The binder covers one continuous surface of its target, a bacterial DUF433 domain-containing protein. Part of that surface is a helix face with aromatic, aliphatic and small side chains; beside it lies a patch rich in arginine. No binding was measured here: the structures, and every effect described below, are computed by a structure prediction model.

Target sequence: MLTATNIGTLITCSPDVGNGRPMIAGTRTSVSRVVVLYKQGANAEEITRRISHLNLAQVYAALAYYHANRDQIENELAQAEAEYWTLAELHSFATD

Starting binder: PVNIKNLVSFLIYLIKELKENKGDKEVKKSARKTLKVIIRLIEIFADDYEDFEDYIDEIIDLLQ

On the target, the helix face includes A80, E83, Y84, L87, A88 and H91, while the arginine patch includes R21, R28, R33 and R50, with S30 and S32 close by. The starting binder is a three-helix minibinder. V2, N3, N6, L7 and F10, from its first loop and helix 1, gather around the target's Y84, and F10 also reaches L87, A88 and H91. From helix 2, L41 lies on A80 and Y84, F45 on V36 and A80, and R40 pairs with E83. E43 and D47 bring negative charge to the arginines, and Y49 of helix 3 touches R28.

Each round changes the template, the best design so far. A variant becomes the new template only if it is predicted to bind better.

### Round 1: Y13→H/I44→V/F45→I

The predicted binding outcome for Y13→H/I44→V/F45→I, with the template as the point of comparison, is a large loss. In the template, Y13 on helix 1 has no steady contact, I44 on helix 2 covers the target's S32, and F45 beside it fills a spot against V36 and A80. The model can't place the variant with confidence, so there are no new contacts to read. Isoleucine lacks the ring of F45, which may matter, but the three mutations can't be separated. The template stays.

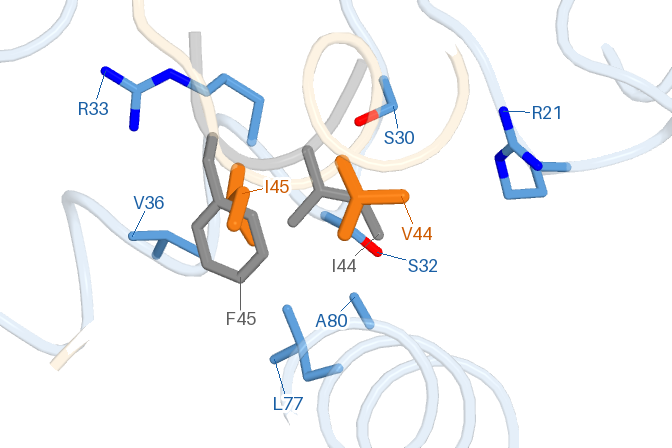
Close-up of I44→V and F45→I near target residues R21, S30, S32, R33, V36, L77 and A80, with the old side chains gray, the new ones orange and the target's blue. Only one of the repeated predictions is pictured each time, with dashes for its possible hydrogen bonds; the text counts only contacts that most of the models share.

### Round 2: L41→K/Y49→Q

Our model estimates that L41→K/Y49→Q greatly diminishes binding. L41, on helix 2, sits against the target's A80 and Y84; Y49, on helix 3, hydrogen-bonds to R28 and rests on it. Neither replacement can be assigned contacts, because the predicted placement is unreliable. A plausible reason is that lysine puts a charge where a greasy side chain had covered A80 and Y84, though the loss of Y49 may contribute. The template is unchanged.

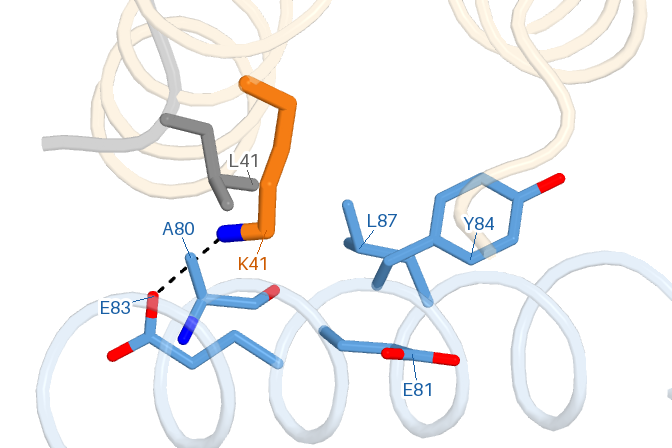
Close-up of L41→K near target residues A80, E81, E83, Y84 and L87.

### Round 3: S9→D/R40→E/F45→L

In this round, S9→D/R40→E/F45→L is predicted to render the binder far less sticky toward the target. Position 9, on helix 1, has no steady contact before or after. On helix 2, R40 pairs with the target's E83 but lies near the like-charged R21; E40 instead pairs with R21 and hydrogen-bonds to N19. L45 keeps A80 but loses V36 and the backbone hydrogen bond to R33. F10 also loses Y84, L87 and A88. The new salt bridge probably doesn't repay these losses, whichever mutation causes them. The template carries on.

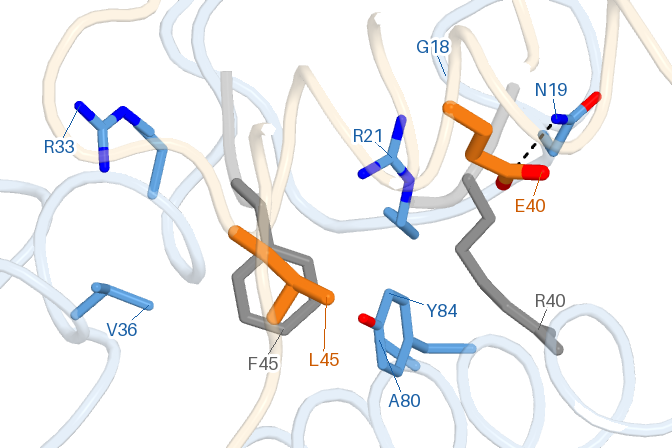
Close-up of R40→E and F45→L near target residues G18, N19, R21, R33, V36, A80 and Y84.

### Round 4: E43→N/A46→E/Y49→D

Once the E43→N/A46→E/Y49→D variant is considered, binding of the binder to the target is expected to decrease relative to the template. E43, on helix 2, forms salt bridges with the target's R21 and R28. N43 hydrogen-bonds to S30 and to the backbone of R28, but, being neutral, can't replace those charge pairs. In the next loop, E46 gains a salt bridge with R33, while D49 on helix 3 loses Y49's hold on R28. The whole pose shifts, and N6 and F10 come away from Y84. Losing charge at 43 is a likely part of the cost, not a proven one. The template stands.

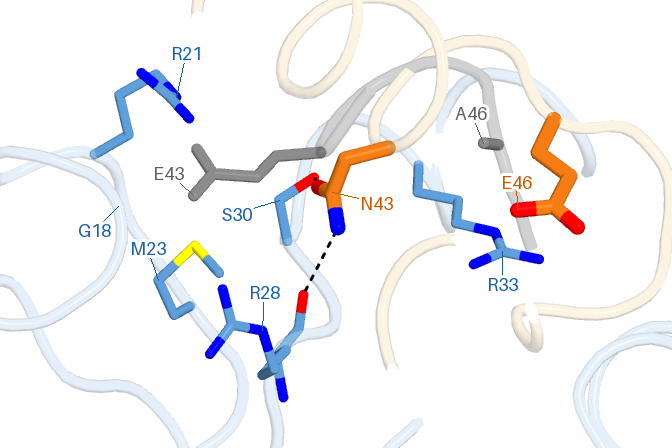
Close-up of E43→N and A46→E near target residues G18, R21, M23, R28, S30 and R33.

### Round 5: N6→M/D47→E

N6→M/D47→E is predicted to render the binder neither more nor less potent at binding the target. N6, on helix 1, hydrogen-bonds to the target's Y84 and lies against it; M6 gives up the hydrogen bond but touches both Y84 and H91. In the loop after helix 2, D47 pairs with R33 and R50, whereas the longer E47 keeps only R50. Greasy contact at 6 may offset the lost polar ones. With no predicted gain, neither mutation is carried forward.

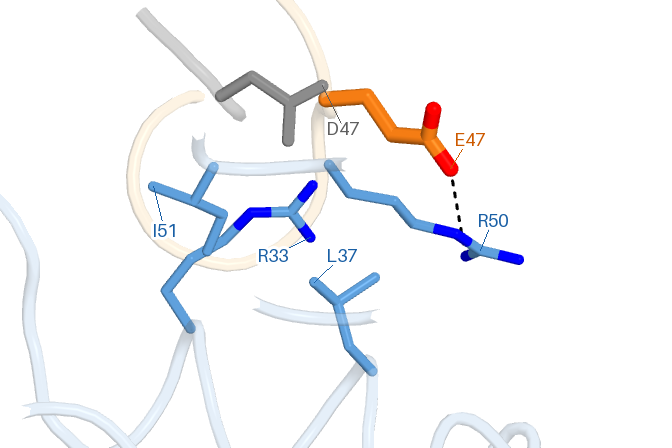
Close-up of D47→E near target residues R33, L37, R50 and I51.

### Round 6: V2→A/F45→E

When V2→A/F45→E is introduced into the template, binding to the target is predicted to decline sharply. V2, in the first loop, covers the target's Y84; the smaller A2 hardly reaches it, and neighboring N3 loses its backbone hydrogen bond there. On helix 2, E45 keeps the backbone hydrogen bond to R33 but no longer covers V36 and A80. A charged side chain probably suits those two nonpolar residues poorly, although V2→A could also account for some of the loss. The template remains.

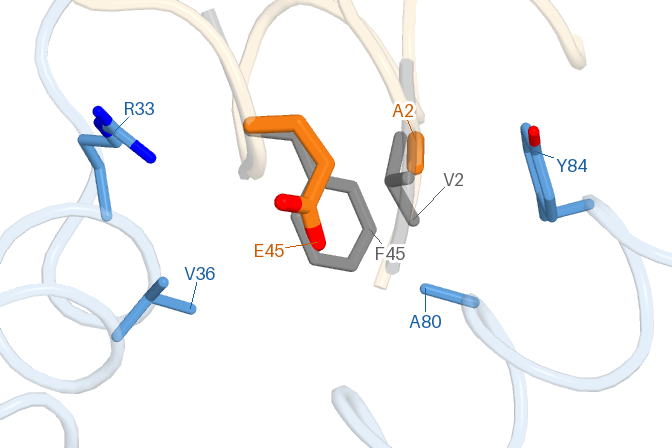
Close-up of F45→E and V2→A near target residues R33, V36, A80 and Y84.

### Round 7: V37→I/F45→I/A46→P

The predicted binding outcome for V37→I/F45→I/A46→P, with the template as the point of comparison, is a large loss. V37 and F45 lie on helix 2, against the target's E83 and against V36 and A80 respectively; A46 is in the following loop, just short of R33. The variant has no trustworthy placement. Proline restricts the backbone and isoleucine removes the ring at 45, so either could be at fault. The template is kept.

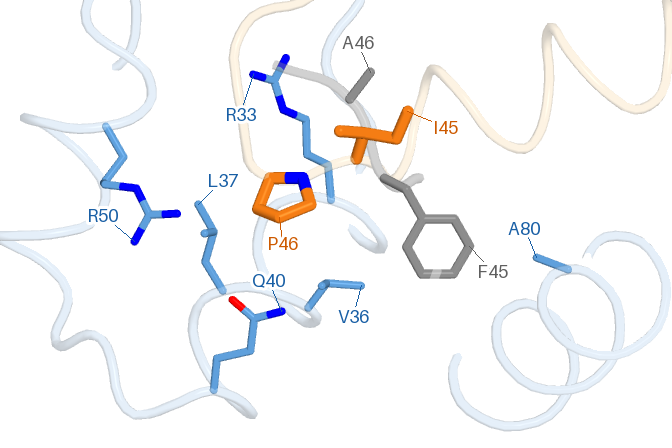
Close-up of F45→I and A46→P near target residues R33, V36, L37, Q40, R50 and A80.

### Round 8: A46→L/D47→S

Our model estimates that A46→L/D47→S diminishes binding. Both positions are in the loop after helix 2. L46 and S47 each gain a backbone hydrogen bond to the target's R33, but S47 gives up the salt bridges D47 made with R33 and R50. Farther away, N6 and F10 leave Y84, and N6 and L7 turn to F93. Serine carries no charge to offer two arginines, which may explain part of the loss; the effect of L46 isn't isolated. The template doesn't change.

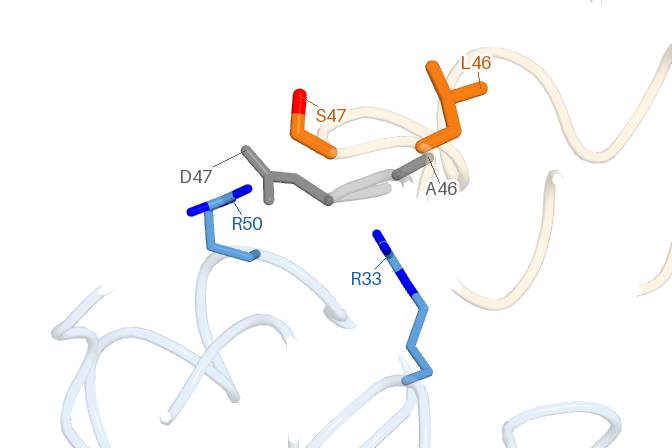
Close-up of D47→S and A46→L near target residues R33 and R50, with the old binder laid onto the new pose.

### Round 9: N6→Y/I44→G/D47→E

N6→Y/I44→G/D47→E is predicted to render the binder far less sticky toward the target. N6, on helix 1, bonds to the target's Y84; I44, on helix 2, covers S32; D47, in the loop, pairs with R33 and R50. The model finds no dependable pose for the variant. D47→E was tolerated alongside N6→M, so suspicion falls on the other two: glycine removes the whole side chain at 44 and loosens a helix, while tyrosine adds bulk at 6. The template holds its place.

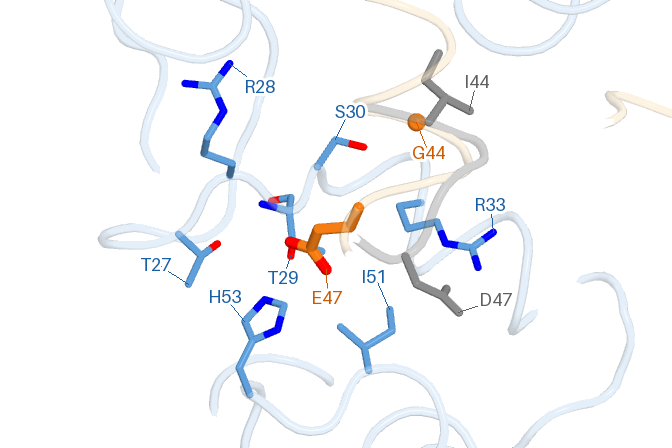
Close-up of D47→E and I44→G near target residues T27, R28, T29, S30, R33, I51 and H53, with the variant laid onto the earlier design's pose.

### Round 10: L41→Q/A46→L

Once the L41→Q/A46→L variant is considered, binding is expected to decrease relative to the template. On helix 2, Q41 still touches the target's Y84, and its side chain hydrogen-bonds to the backbone of A80, where L41 had made greasy contact. L46, in the loop, comes no closer to R33 than A46 did. Meanwhile N6 and F10 lose Y84, and E43 loses its backbone hydrogen bond to S30. Polar glutamine is probably a weaker match for this spot than leucine, but A46→L is not ruled out. The template goes on as before.

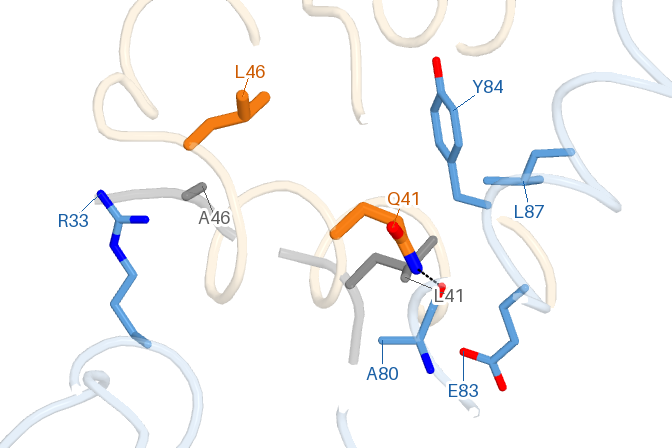
Close-up of L41→Q and A46→L near target residues R33, A80, E83, Y84 and L87.

### Round 11: S9→L/Y49→Q

S9→L/Y49→Q is predicted to render the binder less potent at binding the target. Position 9, on helix 1, has no steady contact in either version. On helix 3, Q49 abandons the target's R28 and rests on H53 instead. E43 gains side-chain hydrogen bonds to S30, but N6 and F10 lose Y84, and F10 also loses L87. The thinner contact around Y84 fits the loss, yet nothing shows which mutation brings it about. The template is retained.

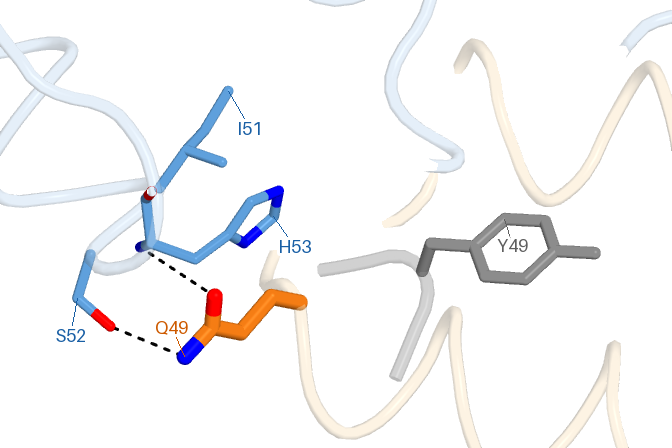
Close-up of Y49→Q near target residues I51, S52 and H53, with the old binder laid onto the new pose.

### Round 12: F10→A/I44→F/D47→K

When F10→A/I44→F/D47→K is introduced into the template, binding to the target is predicted to decline sharply. F10, on helix 1, spans the target's Y84, L87, A88 and H91; I44, on helix 2, covers S32; D47, in the loop, pairs with R33 and R50. The model is unsure where the variant sits. Chemically, alanine is too small to span F10's site, and K47 would set positive charge against arginines. Either could be costly, and the test doesn't separate them. The template survives.

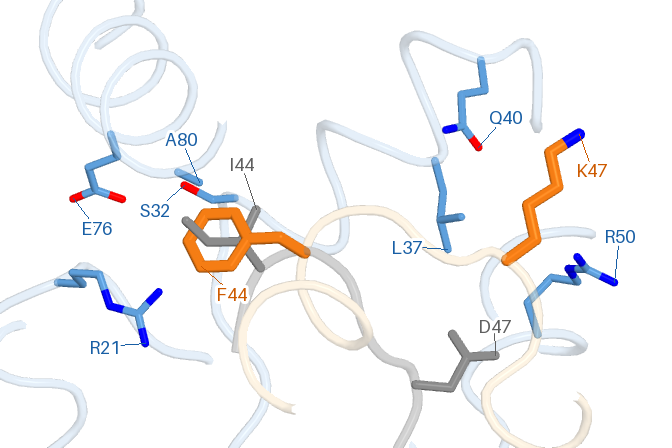
Close-up of I44→F and D47→K near target residues R21, S32, L37, Q40, R50, E76 and A80.

### Round 13: F45→Y/Y49→F/E50→D

The predicted binding outcome for F45→Y/Y49→F/E50→D, with the template as the point of comparison, is a gain. On helix 2, Y45 keeps the backbone hydrogen bond to the target's R33 and the contact with V36, though it loses A80. On helix 3, F49 gives up R28, and position 50 touches nothing steadily before or after. E43 now rests on S30 and hydrogen-bonds to it through its side chain. Tyrosine keeps an aromatic ring at 45, which may be why this swap is tolerated, but the contacts don't fully explain the gain. All three mutations enter the new template.

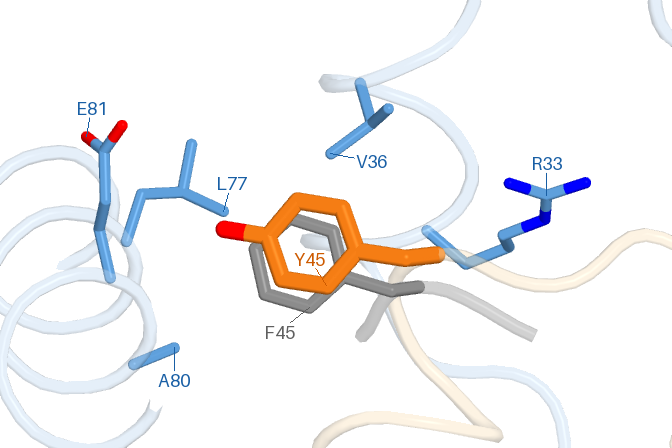
Close-up of F45→Y near target residues R33, V36, L77, A80 and E81.

### Round 14: L7→Y/S9→D

Our model estimates that L7→Y/S9→D greatly diminishes binding. Both residues are on helix 1. Y7 still lies against the target's Y84, as L7 did, and D9 now rests on H91, which S9 only grazed. Around them, however, V2 loses Y84, N3 loses its backbone hydrogen bond to it, and P1 moves in. The bulkier tyrosine may crowd the first loop off its site, though D9 could share the blame. The template from Round 13 stays.

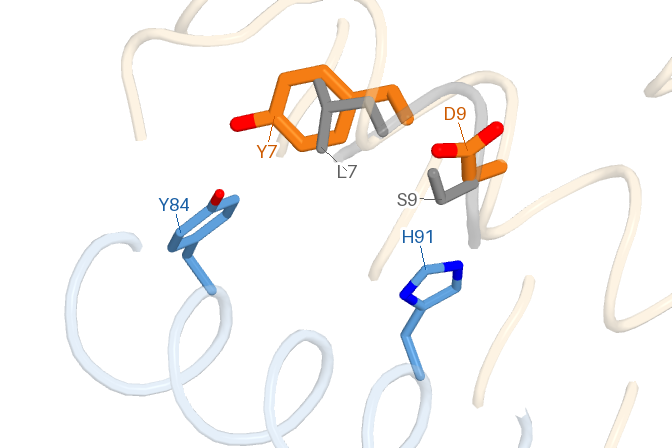
Close-up of L7→Y and S9→D near target residues Y84 and H91.

### Round 15: Y13→L/T34→I/E43→D

Y13→L/T34→I/E43→D is predicted to render the binder less sticky toward the target. On helix 1, L13 keeps Y13's contacts with the target's H91 and A94. On helix 2, I34 gains L87, and D43 pairs with both R21 and R28, where E43 pairs with R21 alone. But D43 loses the contacts with T29 and S30, including the hydrogen bonds to S30. Aspartate is shorter than glutamate, so it may not satisfy the arginines and the serine together; the other mutations remain possible causes. The template is not replaced.

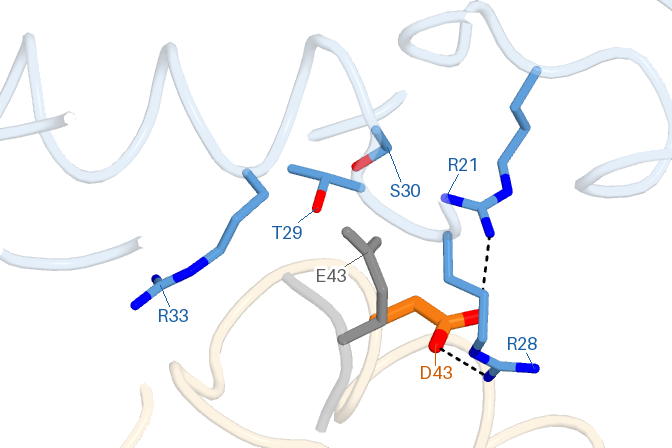
Close-up of E43→D near target residues R21, R28, T29, S30 and R33.

### Round 16: V2→I/F10→W

Once the V2→I/F10→W variant is considered, binding is expected to stay level with the template. In the first loop, I2 covers the target's Y84 just as V2 does. On helix 1, W10 keeps every one of F10's partners: Y84, L87, A88 and H91. E43 gains a salt bridge with R28 but loses its side-chain hydrogen bonds to S30, and N6 slips off Y84. Both mutations preserve the character of the side chain, greasy at 2 and aromatic at 10, which fits the even result. Neither is carried forward.

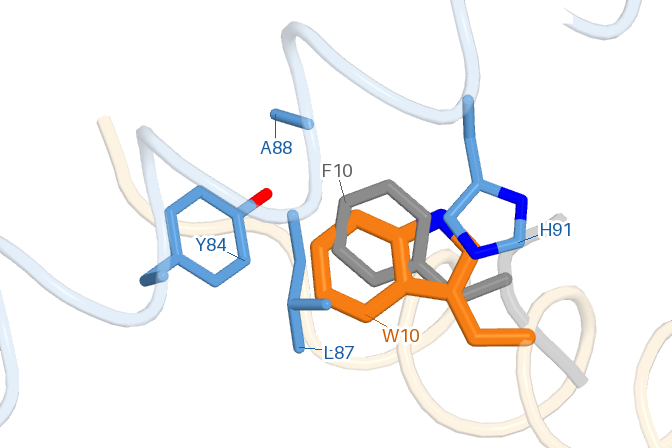
Close-up of F10→W near target residues Y84, L87, A88 and H91.

### Round 17: N3→L/F10→Q/I44→F

N3→L/F10→Q/I44→F is predicted to render the binder much less potent at binding the target. N3, in the first loop, gives a backbone hydrogen bond to the target's Y84; F10, on helix 1, covers Y84, L87, A88 and H91; I44, on helix 2, covers S32 and has a backbone hydrogen bond to R33. No reliable placement emerges for the variant. Glutamine has no ring and is polar, so it is a likely poor fit at 10, but L3 and F44 are untested on their own. The template persists.

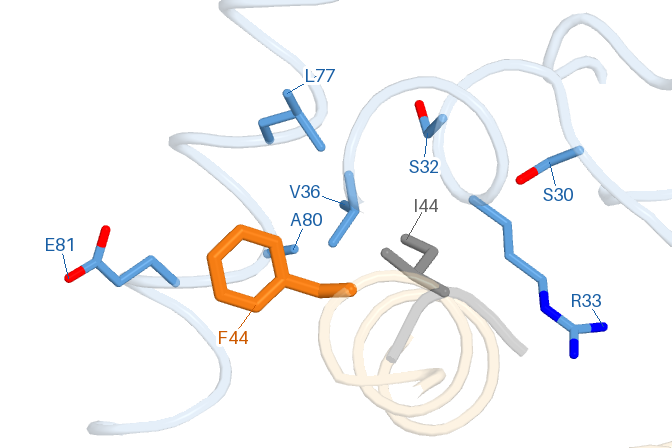
Close-up of I44→F near target residues S30, S32, R33, V36, L77, A80 and E81.

### Round 18: F10→W/R40→K

When F10→W/R40→K is introduced into the template, binding to the target is predicted to improve. On helix 1, W10 again keeps F10's contacts with the target's Y84, L87, A88 and H91. On helix 2, K40 keeps the salt bridge with E83 and now lies against it too, despite sitting near the like-charged R21. E43 adds M23 and a salt bridge with R28, while trading its side-chain hydrogen bonds to S30 for a backbone one. Keeping positive charge beside E83 probably helps, but the gain belongs to the pair. Both mutations are carried forward.

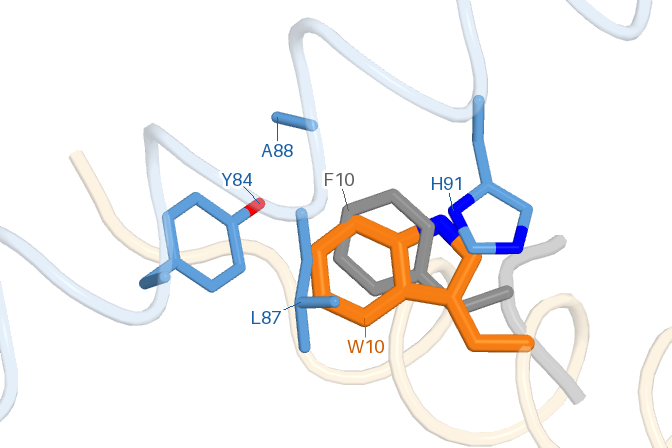
Close-up of F10→W near target residues Y84, L87, A88 and H91.

### The final design

The Round 18 variant is the overall best, and its binding is predicted to be far better than the starting binder's. It carries F10→W, R40→K, F45→Y, Y49→F and E50→D.

Final binder: PVNIKNLVSWLIYLIKELKENKGDKEVKKSARKTLKVIIKLIEIYADDFDDFEDYIDEIIDLLQ

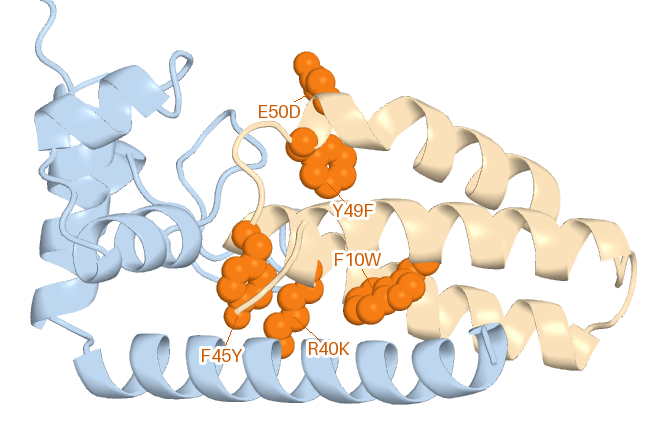
The whole final complex, with the target pale blue, the binder pale orange and the side chains that differ from the start shown as orange spheres.

### What this target wants from a binder

Around the target's Y84, L87, A88 and H91, the predictions favor a large aromatic at position 10: phenylalanine and tryptophan both serve, while variants with alanine or glutamine there fare far worse. Nearby, they favor a greasy residue at 2 and leucine at 7 and 41. Position 6 accepts asparagine or methionine.

Against V36 and A80, position 45 wants an aromatic ring. Tyrosine appears in an improved design, whereas every variant with isoleucine, leucine or glutamate does much worse, always with other mutations present. Isoleucine at 44 is the safe choice, since valine, glycine and phenylalanine appear only in failing combinations.

Charge should complement the target. Position 40 wants a positive side chain to meet E83, with lysine in the best design. Position 43 favors glutamate, which reaches both the arginines and S30, and position 47 favors an acid facing R33 and R50. At 49, phenylalanine is acceptable, while glutamine and aspartate appear only in weaker variants.

The things to avoid are polar or charged residues on the greasy helix face, lost negative charge beside the arginines, and changes at 46, where glutamate, leucine and proline all accompany losses. Because nearly every lesson comes from combined mutations, each is a predicted preference to test singly, not a settled rule.